Editing a nanobody against an archaeal nucleotidyltransferase

The target is a nucleotidyltransferase from Euryarchaeota, possibly one domain of a larger protein. Its sequence is: MDKVTRERIVSELHLLEEKAKLLGAEPLRAYLIGGGNLALRGLKSATKDIDIVVLGREQFTLLQSLLETPVPRLPIYRRVYRSQWEYDLGMTARYEHPVEKFSLDVFVERILNKLYLSEGMVARAEVPGEFSSHELFEIYLVSKEDIFLFKTITSIERVRDVEDLVMLVEAGLDFEIIIQELKNQLSMDNSLRILIPGILDRIDVLMEQIGTVKGLVHFKEYLEEANESL

The binder is a nanobody, which starts as: QVQLQESGGGLVQAGGSLRLSCAGSGRIFLIDFMAWFRQAPGKEREFVSSINTNDGDTVYRDSVKGRFTIARDNAANAVYLQMNSLKPEDTAVYYCAALSLITGKEYWGQGTQVTVSS

In silico complex, binder last:
């Protein structure tokens, strides 16, 4: 089975907290994005992957140790390399669950070589109630606004991600936050402007599916302005 | 979607130098890394060097560090590999490669032969 339910995600993340306590691990913060984030918010019933961002190499090393170290009766995740590139470069780290065949995809500071997990994103992230008791393996949900921004980029080449954009808009978004974060990301890496035409195309598809939404129109106007400055 | 074309291979004496070039065309915004791999006869393809197209970070196989230099021309969407102090064990077909993280797609050139005579 390639997908995991919300309930399974919750139970597996609780097992990692239990494992951290048994190991006497140092505290680490896992910022959840992607389908796992949406599943924990109740916006999706299942997901293939749990996507985690950590801040810095030290946090990555702690997470790697937590996942790989054997503890009796607790899961031992195995790092897998889907290509020679992943092996040779030590790029994104993918860990497979020993039984359920779902994966944890781990990013360090930058998601898919595009958006940074910025200070703003960190400040907006929230601890879900199910994980408020976690002391060592701290779980944060990246905000809906920040997930929306990331999904506008991935939807350029992954058209089914537009369905996630629909769900996020219907859940309610503050588009001023999205615009401010995009400005911040462009200031950190102006080359990301090359993506704007593709994002605009996907926003048009989104508007065709759900109609005109004031915040979405405002976001589109900002994108058009940013596109013209090149 | 992305096409890669290598050039610059050839025959060179040990201790000599060669410069390989790789030109990319098509949907260049998809490309997050460009790299060189090589394959000697009867051996598996192995990583040589890479460059992150966004921040310019480079990675080298230990056996080529200090001898090979990868650089990217952002305007031309091209990468080159300067190979100095060549050794017979560097003899291989060299492949230019590109990777898109969003799609997971790898793009490969046809390869260019490098032969280092002893």
């Amino acid at each position: 089975m390639d997908k995991v339910t919300r309930e399974r995600i919750v139970s597996e993340l609780h097992l990692l907290e239990e494992k951290a306590k048994l190991l006497g691990a140092e505290p680490l913060r896992a910022y959840l994005i992607g389908g796992g984030n949406l599943a924990l918010r109740g916006l999706k019933s299942a997901t293939k992957d749990i996507d985690i961002v950590v801040l810095g190499r030290e946090q990555f090393t702690l997470l790697q140790s937590l996942l790989e170290t054997p503890v009796p009766r607790l899961p031992i995740y195995r790092r897998v390399y889907r290509s020679q590139w992943e092996y040779d470069l030590g790029m994104t780290a993918r860990y497979e669950h020993p039984v359920e065949k779902f994966s944890l995809d781990v990013f360090v500071e930058r998601i898919l070589n595009k958006l940074y997990l910025s200070e703003g994103m960190v400040a907006r992230a929230e601890v879900p109630g199910e994980f408020s008791s976690h002391e060592l393996f701290e779980i944060y949900l990246v905000s809906k606004e920040d997930i929306f921004l990331f999904k506008t980029i991935t939807s350029i080449e992954r058209v089914r991600d537009v369905e996630d954009l629909v769900m996020l808009v219907e859940a309610g978004l503050d588009f001023e936050i999205i615009i401010q974060e995009l400005k911040n990301q462009l200031s950190m890496d102006n080359s990301l402007r090359i993506l704007i035409p593709g994002i605009l195309d996907r926003i048009d598809v989104l508007m065709e599916q759900i109609g005109t939404v004031k915040g979405l129109v405002h976001f589109k106007e900002y994108l058009e302005e940013a596109n013209e400055s090149l | 979607q992305v096409q890669l074309q290598e050039s610059g291979g050839g025959l060179v004496q040990a201790g000599g130098s060669l410069r390989l070039s790789c030109a990319g065309s098509g949907r260049i915004f998809l490309i997050d890394f460009m790299a060189w791999f090589r394959q000697a006869p009867g051996k598996e393809r192995e990583f040589v060097s890479s460059i992150n197209t966004n921040d310019g970070d480079t990675v080298y196989r230990d056996s080529v560090k200090g001898r090979f230099t990868i650089a990217r021309d952002n305007a031309a969407n091209a990468v080159y590999l300067q190979m100095n102090s060549l050794k017979p064990e560097d003899t291989a077909v060299y492949y230019c490669a590109a990777l898109s993280l969003i799609t997971g797609k790898e793009y490969w050139g046809q390869g260019t032969q490098v032969t280092v005579s002893s």

The site on the target combines helices and loops. It offers a hydrophobic patch of W85, L89 and M91, a loop carrying L112, N113 and K114, and a stretch running from I153 to the charged pair E157 and R158. Residues are numbered sequentially along each chain, not by an antibody scheme.

All structures here are computed, and every change in binding reflects a prediction of interface quality, not a measurement. Each design is made from the best one so far, the incumbent, and compared with it.

The first design is L30N+D32Y, in CDR1. The binder's L30 rests against target E157, while its D32 hydrogen-bonds to target N113 and forms a salt bridge with target K114. The design is predicted to bind worse, and the starting sequence remains the incumbent. It cannot be placed reliably on the target, so its new contacts are unknown. Tyrosine cannot keep a salt bridge and asparagine offers less nonpolar surface than leucine, so either edit could be responsible.

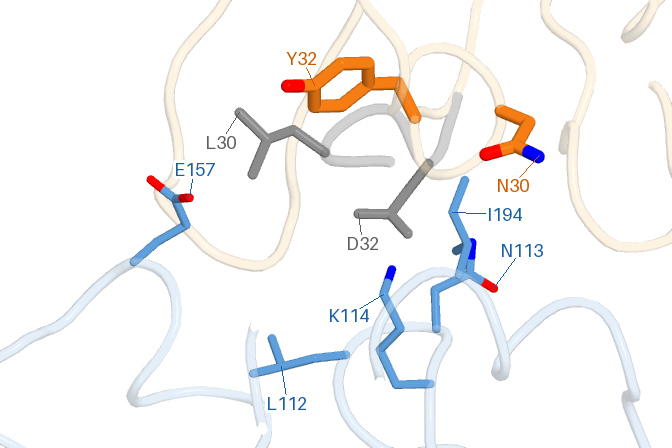
L30N+D32Y overlaid on the earlier pose near target N113, K114 and E157, with old side chains gray, new ones orange and target residues blue. In every panel, a dashed line is a polar contact in that particular model; the text follows the consensus of the predictions, so the two can differ.

Next comes N54R, in CDR2, where the asparagine hydrogen-bonds to the backbone of target N113. The calculation favors this design, and it becomes the incumbent. The arginine keeps that bond and also lies against target N113 and K114, despite sharing the lysine's positive charge. Elsewhere, binder S100 gains a hydrogen bond to target E157 and binder I102 gains contact with target T154 and E157, while binder R27 loses its salt bridge to E157. The added contacts plausibly outweigh the electrostatic costs.

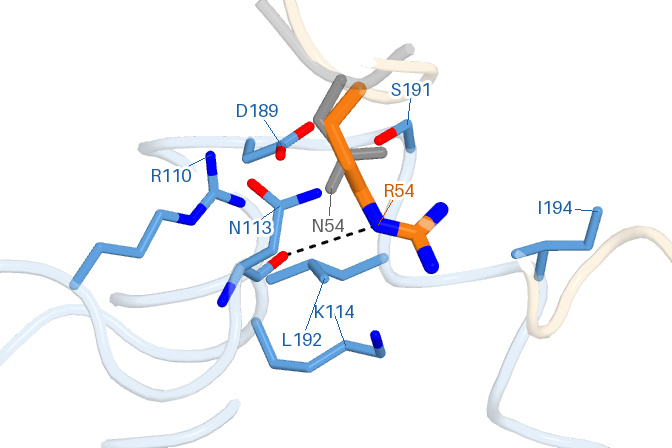
N54R, with target residues including R110, N113, K114 and D189.

T103I changes a CDR3 threonine that sits against target E157. The result is a poorer predicted binder and is dropped. Isoleucine still touches E157, but the neighbors shift. Binder S100 loses its bond to E157, binder I102 trades its packing against target T154 and R158 for target K114, and binder R27 regains its salt bridge. The cost may lie in this rearrangement of the loop.

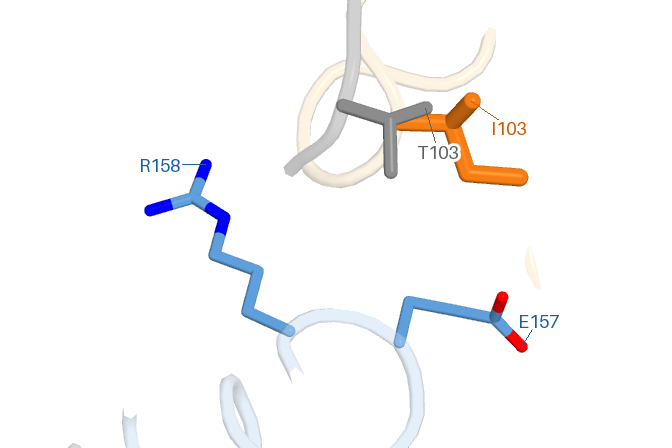
T103I beside target E157 and R158.

I102R replaces the adjacent isoleucine, which nestles among target T154, E157 and R158 and makes a backbone hydrogen bond to R158. This design is predicted to bind far worse, with no dependable placement on the target. As a single edit, it ties the loss to position 102. A long, positive side chain probably fits badly in a space that suits a compact hydrophobic one, especially beside the target's own arginine.

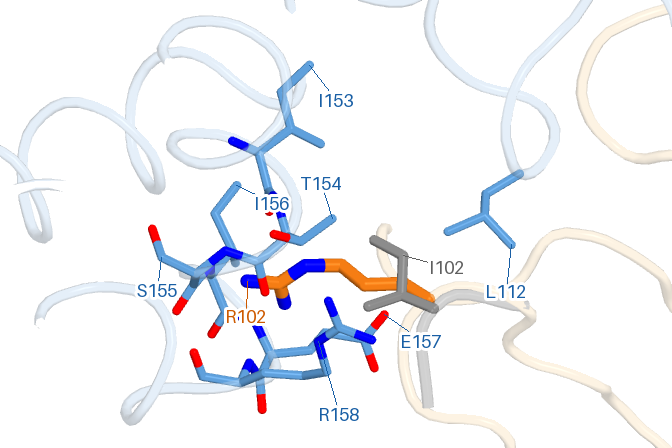
I102R overlaid on the earlier pose, near target T154, E157 and R158.

In N52A+L101R, the binder gives up an asparagine that hydrogen-bonds to target N113 and a leucine that leans on target L112 and N113. The calculation strongly disfavors the pair and settles on no convincing complex. Alanine cannot make the side-chain bond, and arginine brings charge to a partly nonpolar contact. Either could disturb the hold on this target loop.

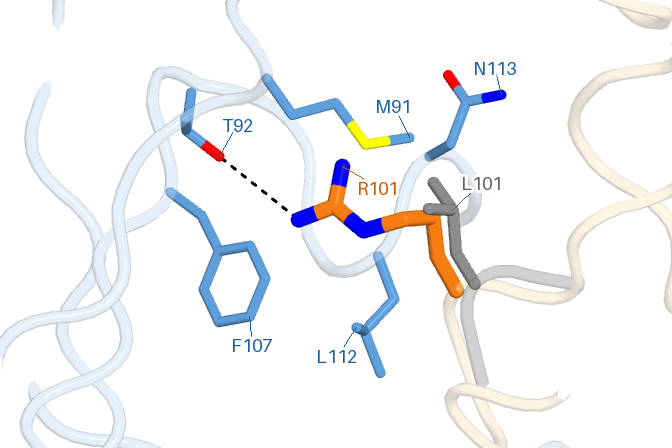
L101R with target M91, L112 and N113.

D32Y+E106Q returns to binder D32, the partner of target N113 and K114. It also changes binder E106, which hydrogen-bonds to target S83 and lies against target W85. Predicted binding is much worse, and the binder's position is uncertain. Both designs containing D32Y have lost ground, which is consistent with a useful salt bridge, but neither tests that edit alone.

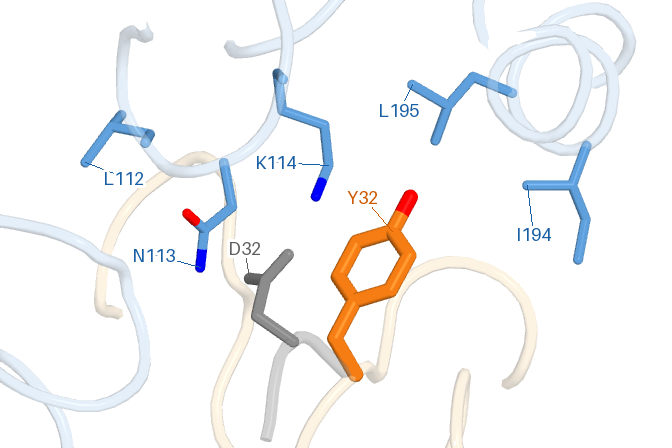
D32Y with target L112, N113, K114, I194 and L195.

S100D+T103I edits two CDR3 residues that meet target E157, the serine through a hydrogen bond and the threonine through packing. This design is predicted to bind better, so the incumbent now carries N54R+S100D+T103I. Binder I103 keeps the contact with E157, and binder I102 adds one with target K114. Binder D100 loses the hydrogen bond and puts a negative charge near the negative E157, so the contacts do not readily explain the gain. Since T103I alone was disfavored on the same background, S100D evidently helps when I103 is present. Whether it would help by itself is untested.

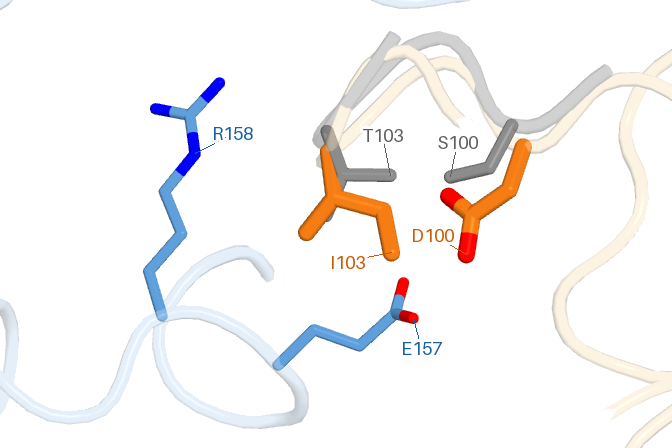
S100D+T103I beside target E157 and R158.

The next design is R54Y+I102D. Binder R54 bonds to the backbone of target N113 and lies along target K114, while binder I102 contacts target K114, T154 and R158. It is a far poorer predicted binder, with no trustworthy pose. Aspartate might seem a good match for the nearby lysine and arginine, but it removes hydrophobic surface and is costly to bury. Together with I102R, this suggests that position 102 needs nonpolar packing more than either charge, although R54Y may share the blame.

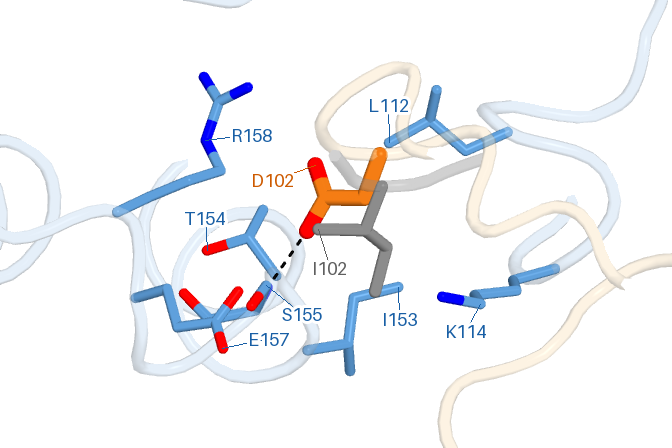
I102D among target K114, T154, E157 and R158.

D55T alters a CDR2 aspartate that only grazes target R110. Predicted binding is essentially unchanged, and the incumbent stays. The threonine brushes target R110 and Y116, binder R54 picks up packing against target N113, and binder V59 loses its contact with target L89. Position 55 seems too peripheral for this swap to matter much.

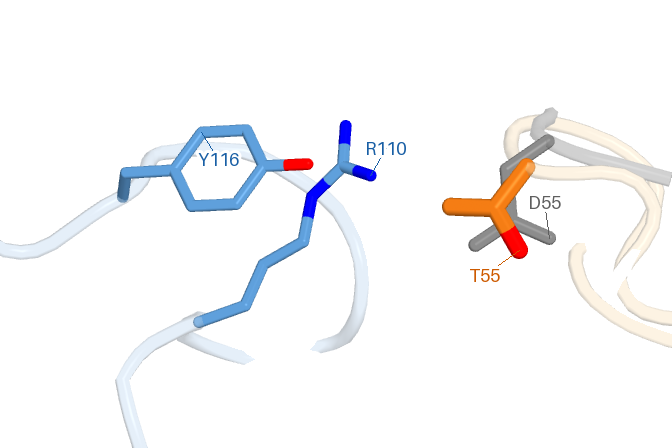
D55T near target R110 and Y116.

L30R+A97Y replaces the leucine that touches target E157 and a CDR3 alanine that sits against target W85. The calculation disfavors it heavily and yields no reliable binding geometry. Arginine could in principle pair with E157, but tyrosine may be too large for the space between the binder and the tryptophan. The two effects cannot be separated here.

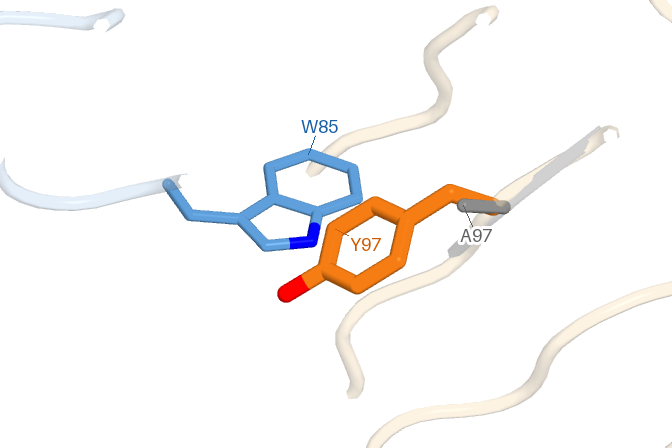
A97Y overlaid on the earlier pose, next to target W85.

G104D adds a side chain at a CDR3 glycine that has no consistent contact with the target. The calculation rates it about level with the incumbent, and it is not kept. The aspartate lands near target E86, another negative residue. Any repulsion appears small, perhaps because water screens charges at the rim of an interface.

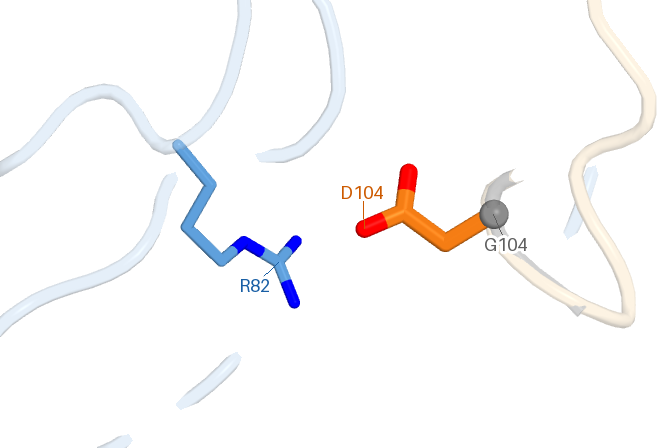
G104D shown with target R82.

R54F+K105Y changes the arginine that engages target N113 and K114, along with a CDR3 lysine that makes no lasting contact. The design is predicted to bind worse. Binder F54 touches target K114, S191, L192, I194 and L195 and makes a backbone hydrogen bond to S191, while binder Y105 finds no steady partner. Binder D55 gains a salt bridge to target R110, but the bond from position 54 to target N113 is gone, as is the contact between binder I102 and target K114. The hold on that loop may be worth more than the new hydrophobic contacts, though K105Y could also contribute.

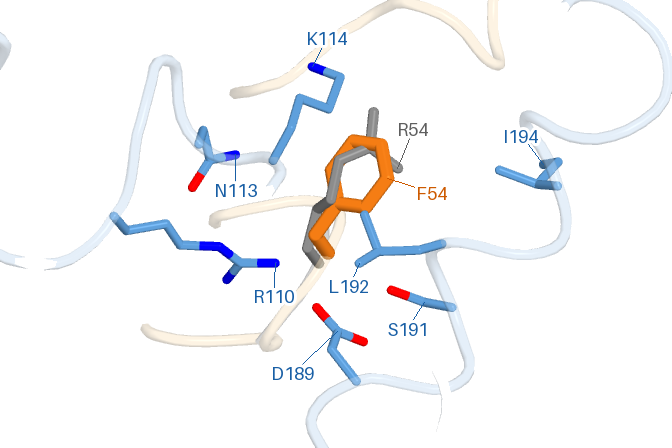
R54F with target N113, K114, S191, L192 and I194.

D100Y replaces the aspartate that sits close to the like charge of target E157. The calculation disfavors this edit, and D100 stays. Locally the tyrosine looks attractive, since it both hydrogen-bonds to E157 and rests against it, and binder R27 recovers its salt bridge there. However, binder L30 loses touch with E157, and binder I102 with target T154. The bulky ring may win its own contacts at its neighbors' expense.

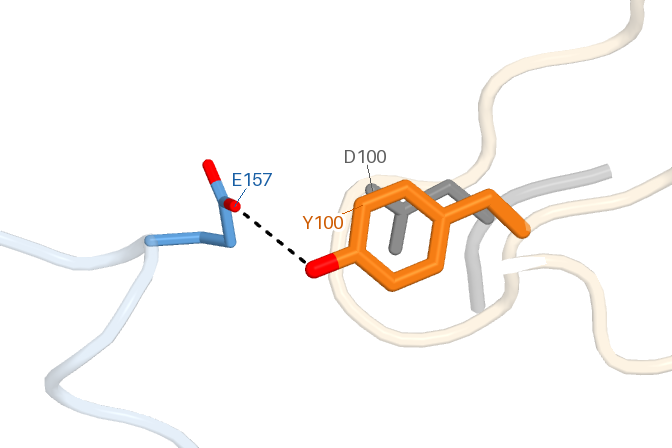
D100Y beside target E157.

D32L+L101T edits two binder residues facing the same target loop: D32, which bonds to N113 and K114, and L101, which contacts L112 and N113. It is predicted to bind far worse, and no credible pose emerges. Leucine cannot reproduce the polar bonds of an aspartate side chain, and threonine is shorter and more polar than the leucine it replaces. Both losses are plausible causes.

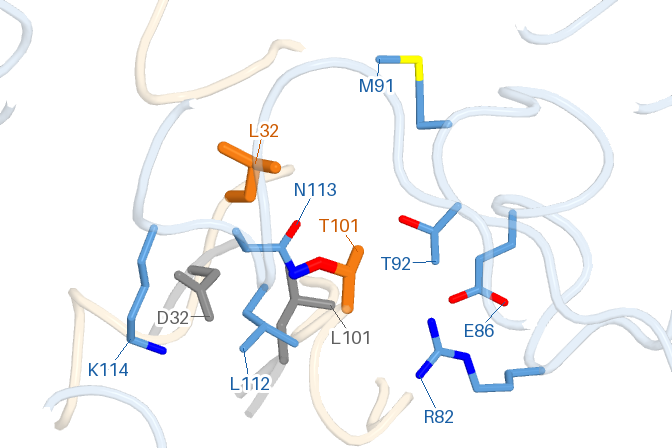
D32L+L101T with target M91, L112, N113 and K114.

The best design overall is N54R+S100D+T103I. It is predicted to bind far better than the start, with moderate confidence in the modelled interface. Its sequence is: QVQLQESGGGLVQAGGSLRLSCAGSGRIFLIDFMAWFRQAPGKEREFVSSINTRDGDTVYRDSVKGRFTIARDNAANAVYLQMNSLKPEDTAVYYCAALDLIIGKEYWGQGTQVTVSS

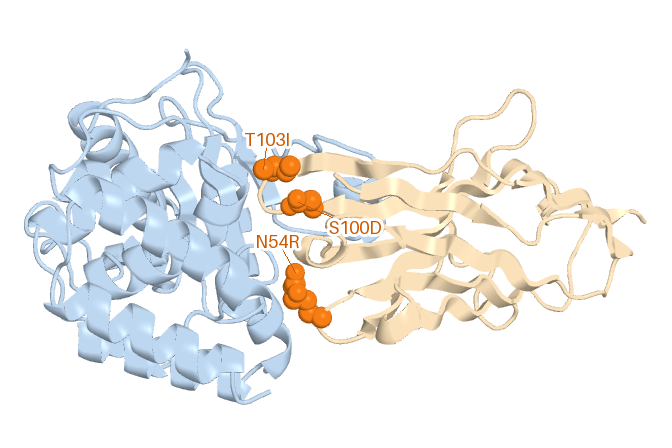
The whole final complex, with the target pale blue, the binder pale orange and the side chains that differ from the start as orange spheres.

The predictions favor a binder that covers the target's W85, L89 and M91 patch with nonpolar side chains. Binder F33, A35, F37, F47, V59, A97 and L99 do this, while binder E106 adds packing and a hydrogen bond to target S83. Most of these positions were never edited, so their role is read from the model, and the case for keeping position 97 small rests on a paired edit.

At the target's L112 to K114 loop, the favored binder has an acid at 32, a hydrogen-bonding asparagine at 52, leucine at 101, and arginine at 54 to combine packing with a bond to the target backbone. Of these, only the arginine is supported by a single edit. Around target T154, E157 and R158, the predictions favor a hydrophobic isoleucine at binder position 102, aspartate over tyrosine at 100, and isoleucine at 103 when that aspartate accompanies it. Binder positions 55 and 104 tolerate the edits tried. The calculation argues against putting charge at 102, stripping the polar partners from target N113 and K114, and accepting a large aromatic side chain for its new contacts without checking what its neighbors lose.